The target was the bacterial nitrate/nitrite response regulator protein NarL.

Target sequence: MATRPGSIDELTPREMDVLRLLGQGLPNRQIAARLDINERTVKYHVSAILAKLEASNRTEAIMRAIERGLITLEG

Starting nanobody (VHH), numbered sequentially along the chain: EVQLVESGGGLVQPGGSLRLSCAASDYIYSFPILGWYRQAPGKGREFVAAIDRGGRRDYADSVKGRFTISRDNSKNTVYLQMNSLRAEDTAVYYCAAASSGENSRVYWGQGTQVTVSS

Predicted complex (target, then binder):
Amino acid sequence: MATRPGSIDELTPREMDVLRLLGQGLPNRQIAARLDINERTVKYHVSAILAKLEASNRTEAIMRAIERGLITLEG
Amino acid sequence: EVQLVESGGGLVQPGGSLRLSCAASDYIYSFPILGWYRQAPGKGREFVAAIDRGGRRDYADSVKGRFTISRDNSKNTVYLQMNSLRAEDTAVYYCAAASSGENSRVYWGQGTQVTVSS
């Protein structure tokens, strides 16, 4: 199915993996290590997540993701 | 259930300052993320600032250098210090708190009006 611009239903599985780790408070370097990818690739995913969630920074993206039921935060 | 109550809004001249407060019914350290949003008439709710449990702060570009988020755990309160206020800062300001656990959610306050006008 074709991807539409601006749809949050279009977060990829890898973007969801990155988003969950963002919610855990991990910096990009640690996300990269956890997913066995380079930090530049993590930055690319973060940028895509920001665009899809209409957020200007990672904290705003995390808040929007929680509001929309996409992730939960660890205690 | 979590309740958030904002105060400190009001009418101020351009270039002026206001300090918003948000009192929480639960201990604010237990929230991984605390923040402030605002909504001007006819617009969507806009991110302003957030502070995490470790003290890391994030700001919208439009307020960087003018606004400061902080918290005082002893008073169970989150603050937004707003300096160099402009007409475009006019909005209802909402306190927000993100909870942790299986039932993570964002709690919102009722809002406090800030009006920047000559």
């Amino acid at each position: 199915m074709a991807t539409r611009p601006g749809s949050i239903d279009e977060l990829t599985p890898r973007e969801m993996d990155v988003l969950r780790l963002l919610g855990q408070g991990l910096p990009n370097r640690q996300i990269a290590a956890r997913l066995d990818i380079n930090e530049r690739t993590v930055k690319y995913h973060v940028s895509a997540i920001l665009a899809k969630l209409e957020a200007s920074n990672r904290t705003e993206a995390i808040m929007r993701a929680i509001e929309r039921g996409l992730i939960t935060l660890e205690g | 259930e979590v309740q958030l109550v904002e105060s400190g809004g009001g009418l101020v001249q351009p270039g002026g300052s206001l300090r918003l407060s948000c009192a929480a019914s639960d201990y604010i350290y237990s929230f991984p993320i605390l923040g402030w949003y605002r909504q001007a008439p006819g617009k969507g709710r806009e991110f302003v600032a957030a502070i995490d449990r470790g003290g890391r702060r994030d700001y919208a570009d439009s307020v960087k250098g003018r606004f400061t988020i902080s918290r005082d755990n002893s008073k169970n309160t989150v603050y937004l210090q707003m300096n160099s206020l402009r007409a475009e800062d006019t909005a209802v300001y909402y306190c927000a708190a993100a909870s942790s656990g299986e039932n993570s959610r964002v709690y919102w306050g009722q809002g406090t009006q800030v009006t920047v006008s000559s």

Every structure and every effect on binding described here came from computation, and none was measured in an experiment.

## Step 1: P32Q

The CDR1 mutation P32Q was predicted to diminish binding relative to the starting nanobody, which served as the baseline. P32 had rested against target L73, whereas the glutamine variant could not be placed on the target with confidence. A flexible, polar side chain was probably a poor substitute for a compact, nonpolar ring beside that leucine.

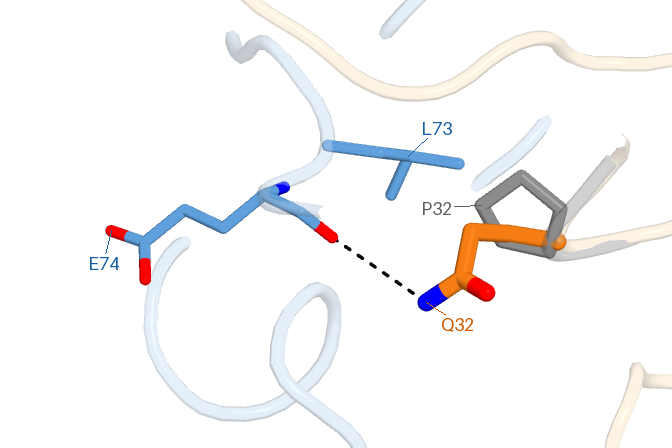
P32Q beside target L73 and E74, with the old side chain in gray, the new one in orange and target residues in blue. Each close-up shows one of several predicted models, with close polar atoms joined by dashes; the text counts only contacts that most of the models share.

## Step 2: S100A

In CDR3, S100A was predicted to be neutral. Alanine lay against target L73 just as serine had, suggesting that the hydroxyl contributed little. Binder W108 lost its contact with target E67 at no apparent net cost. With nothing gained, the baseline kept its serine.

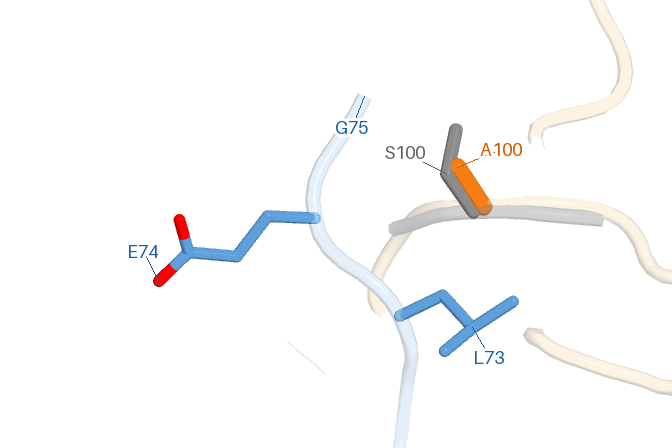
S100A, shown with target L73, E74 and G75.

## Step 3: S100H

At the same position, S100H was expected to reduce affinity. No reliable binding arrangement emerged, so the fate of the contact with target L73 was unclear. Since alanine had been tolerated, the bulk of the imidazole ring was a likelier cause than the missing hydroxyl.

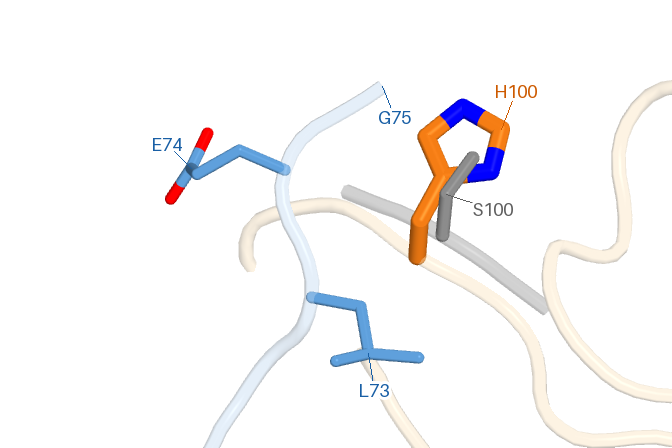
S100H near target L73, E74 and G75.

## Step 4: S100L

S100L was predicted to be deleterious. Leucine might seem a natural partner for target L73, which the serine had touched, but the modelled complex was too uncertain to show such a pairing. Together with alanine and histidine, this suggested that small size mattered more here than hydrophobicity.

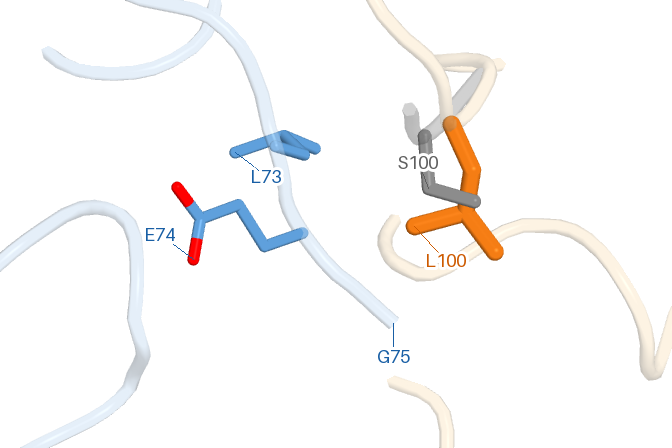
S100L alongside target L73, E74 and G75.

## Step 5: R53N

The CDR2 mutation R53N was predicted to diminish binding. Arginine had only grazed G75, the last residue of the target chain, and the shorter asparagine made no consistent contact. Binder I33 also lost its contact with target T59. The cost may have come from reduced reach or from that indirect change, and R53 stayed.

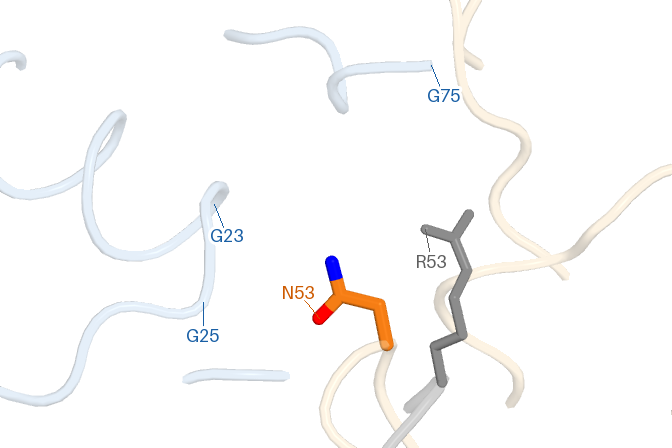
R53N with target G23, G25 and G75.

## Step 6: P32L

Back in CDR1, P32L was expected to reduce affinity sharply. Where proline had nestled against target L73, leucine left the binding geometry unresolved. Both a polar and a nonpolar replacement had now fared badly, which pointed to proline's compact shape or its restraint on the loop backbone as the useful feature.

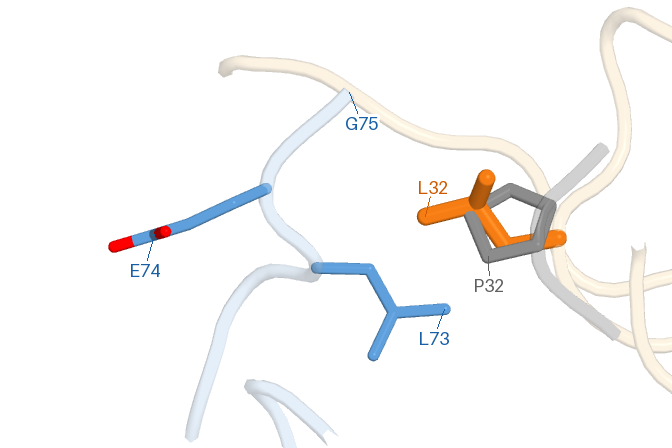
P32L next to target L73, E74 and G75.

## Step 7: G101N

G101N, in CDR3, was predicted to be strongly deleterious. The glycine had formed a main-chain hydrogen bond with the backbone of target L73, and the variant gave no dependable model of the complex. Such a bond needs the two chains close together, so an added side chain may have obstructed the approach or disfavored the required loop shape.

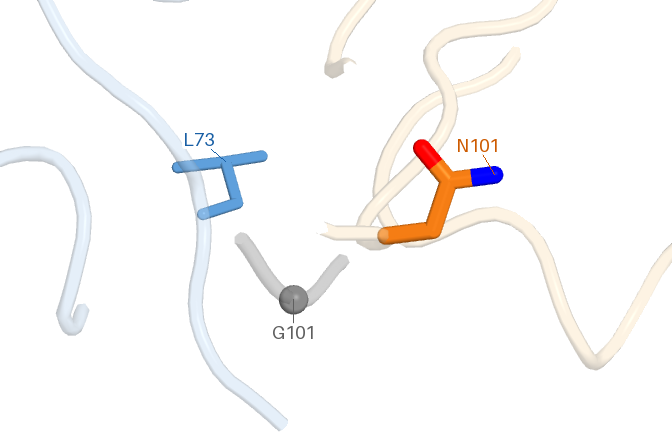
G101N beside target L73.

## Step 8: I33A

Trimming a CDR1 side chain with I33A was predicted to diminish binding. Isoleucine had spanned target T59, I62, M63 and L73, linking the helix to the terminal loop, while alanine reached only I62 and M63.

Elsewhere, binder S104 lost both its contact with target T72 and its hydrogen bond to the L73 backbone, and binder W108 parted from target E67. The isoleucine seemed both to fill a largely hydrophobic patch and to help seat CDR3.

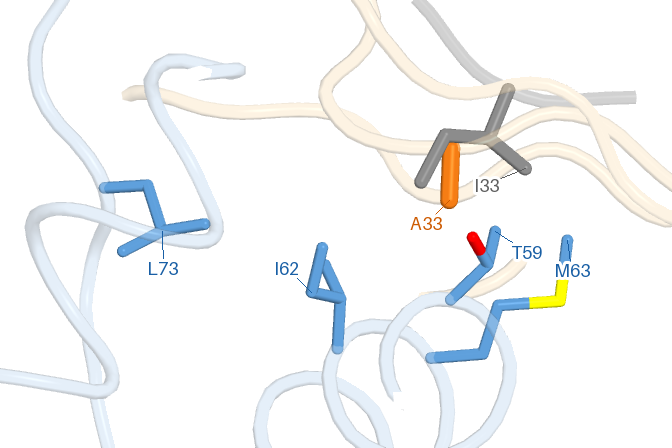
I33A among target T59, I62, M63 and L73.

## Step 9: R56K

The conservative CDR2 mutation R56K was expected to reduce affinity. Binder R56 had sat close to target R58, a potentially repulsive pairing of positive charges. Lysine kept the charge but had no persistent target contact, and binder I33 lost touch with target T59. These contacts did not clearly explain the result.

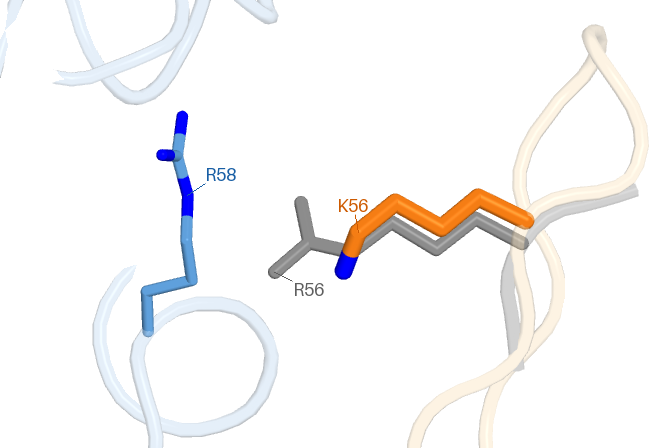
R56K near target R58.

## Step 10: G101S

G101S was predicted to diminish binding greatly. The complex became too uncertain to tell whether the backbone hydrogen bond to target L73 survived. That even serine fared so poorly suggested that this CDR3 position needed glycine itself, for its minimal size or for the backbone angles it allows.

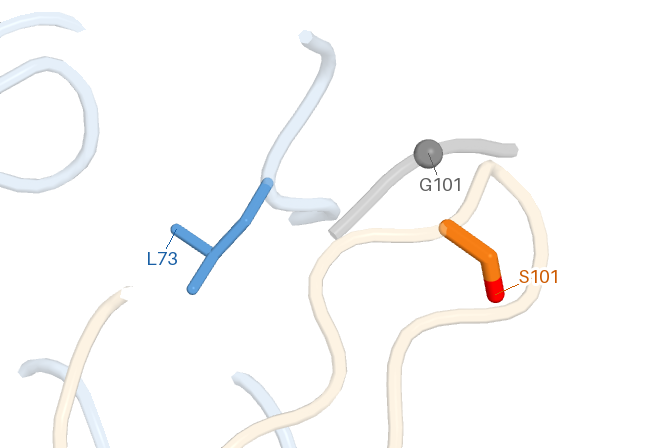
G101S, shown with target L73.

## Step 11: A96P

At the base of CDR3, A96P was predicted to be deleterious. Proline pressed against target M63, which alanine had only brushed, and binder A98 gained a contact with target L73. However, binder I33 lost target M63 and L73, and binder F47 lost target E60. The local gain apparently came at the expense of more valuable packing elsewhere.

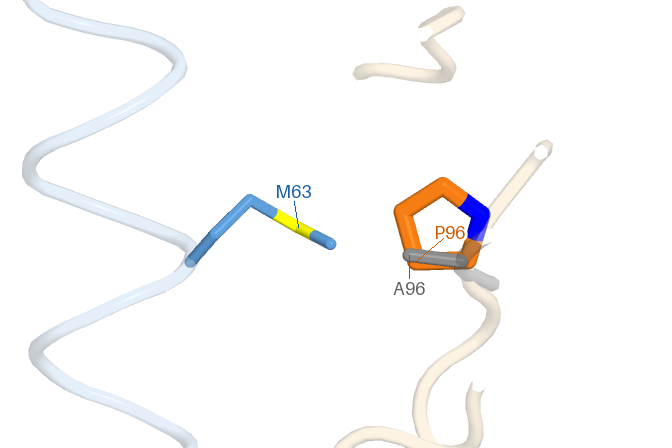
A96P beside target M63.

## Step 12: S104N

S104N, further along CDR3, was expected to reduce affinity, leaving the starting sequence as the baseline. Serine had touched target T72 and hydrogen-bonded to the backbone of target L73, but the asparagine variant had no trustworthy placement. An amide can also form hydrogen bonds, though its length and geometry may not have suited this site.

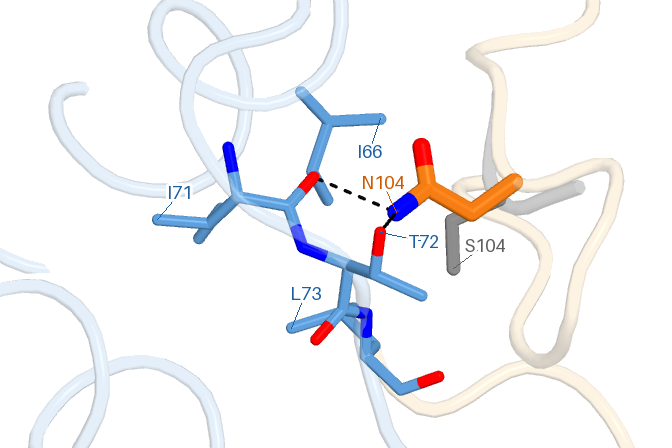
S104N with target I66, I71, T72 and L73.

## Step 13: V106I

The CDR3 mutation V106I was predicted to boost binding and was adopted into the baseline. Like valine, isoleucine lay against M63, I66 and E67 on the target helix. Binder A98 gained a contact with target M63, while binder W108 lost its contact with target E67. The extra carbon plausibly filled out the existing hydrophobic fit while preserving the beta-branched shape.

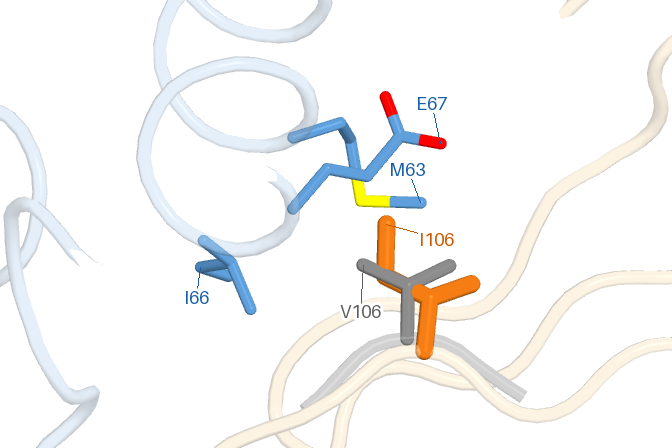
V106I against target M63, I66 and E67.

## Step 14: S104L

Added to the V106I baseline, S104L was predicted to be severely deleterious. No convincing bound arrangement was found to compare with serine's hold on target T72 and L73. Leucine's side chain cannot hydrogen-bond to the L73 backbone, and its bulk may also have crowded the target loop.

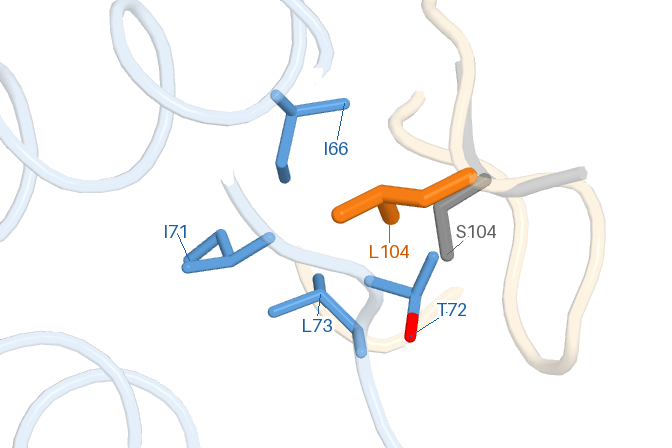
S104L laid onto the earlier design's pose, with target I66, I71, T72 and L73.

## Step 15: A96P

A96P, this time combined with V106I, was expected to reduce affinity substantially and was dropped. Proline again turned a glancing contact with target M63 into a fuller one, but binder A98 lost its own contact with that methionine. That exchange alone hardly explained so large a penalty. In both backgrounds, proline's constrained backbone and missing amide hydrogen may have distorted the start of CDR3.

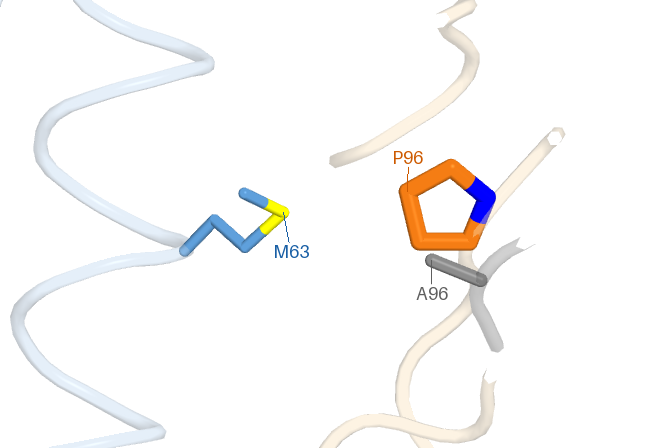
A96P, shown with target M63.

## Step 16: S104T

S104T was expected to enhance affinity over the V106I baseline and was kept. Threonine preserved serine's contact with target T72 and the hydrogen bond to the L73 backbone, and it also reached target I66. In CDR2, binder D58 gained a hydrogen bond to the backbone of target T59, and the backbone of binder Y59 gained one to target N57.

Unlike asparagine or leucine, threonine retained a hydroxyl at serine's distance from the main chain. Its added methyl group probably supplied nonpolar contact without disturbing that polar anchor.

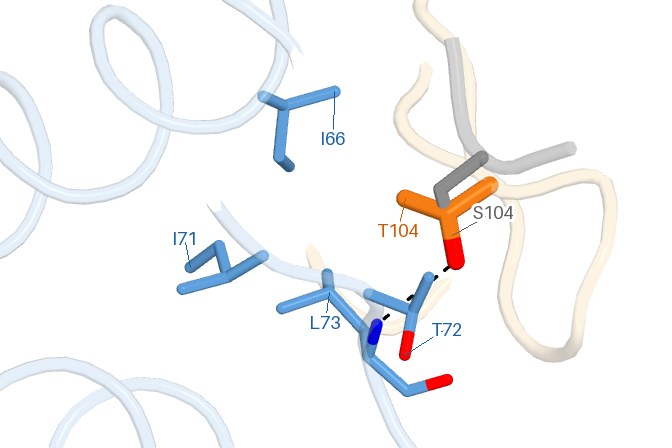
S104T among target I66, I71, T72 and L73.

## The final design and what the target favored

The best design carried V106I and S104T and was predicted to bind far better than the starting nanobody, although confidence in its modelled interface was only moderate.

Final sequence: EVQLVESGGGLVQPGGSLRLSCAASDYIYSFPILGWYRQAPGKGREFVAAIDRGGRRDYADSVKGRFTISRDNSKNTVYLQMNSLRAEDTAVYYCAAASSGENTRIYWGQGTQVTVSS

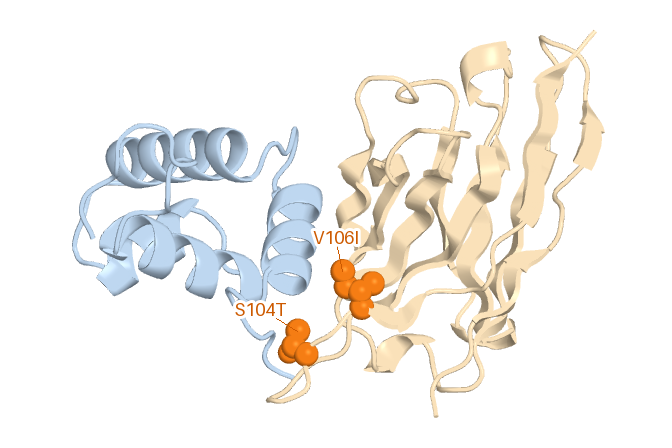
The whole final complex, with the target in pale blue, the binder in pale orange and the side chains changed by V106I and S104T as orange spheres.

The predictions favored branched, nonpolar side chains against the target helix. Binder I33 covered target T59, I62 and M63 along with L73, and binder I106 covered target M63, I66 and E67. Around them, binder Y37, F47 and A50 met target M63, E60 and T59, respectively, though these positions were never varied.

Along the target's terminal loop, the predictions favored compact binder residues: proline at 32, serine or alanine at 100, glycine at 101 and threonine at 104, the last two hydrogen-bonding to the backbone of target L73. CDR2 supplied further polar contacts, with binder D58 and the Y59 backbone bonding to target T59 and N57. Arginine was preferred to asparagine at binder position 53, where it ultimately bonded to the target G75 backbone, and to lysine at 56, where it lay against target R58 despite their like charges.

The changes to avoid in the binder, by these predictions, were longer side chains around target L73, replacement of P32 or G101, loss of the hydroxyl at 104, shrinking I33, and proline at 96. Both predicted gains came from adding a single carbon to a side chain that already fitted, while preserving its chemistry and its existing contacts.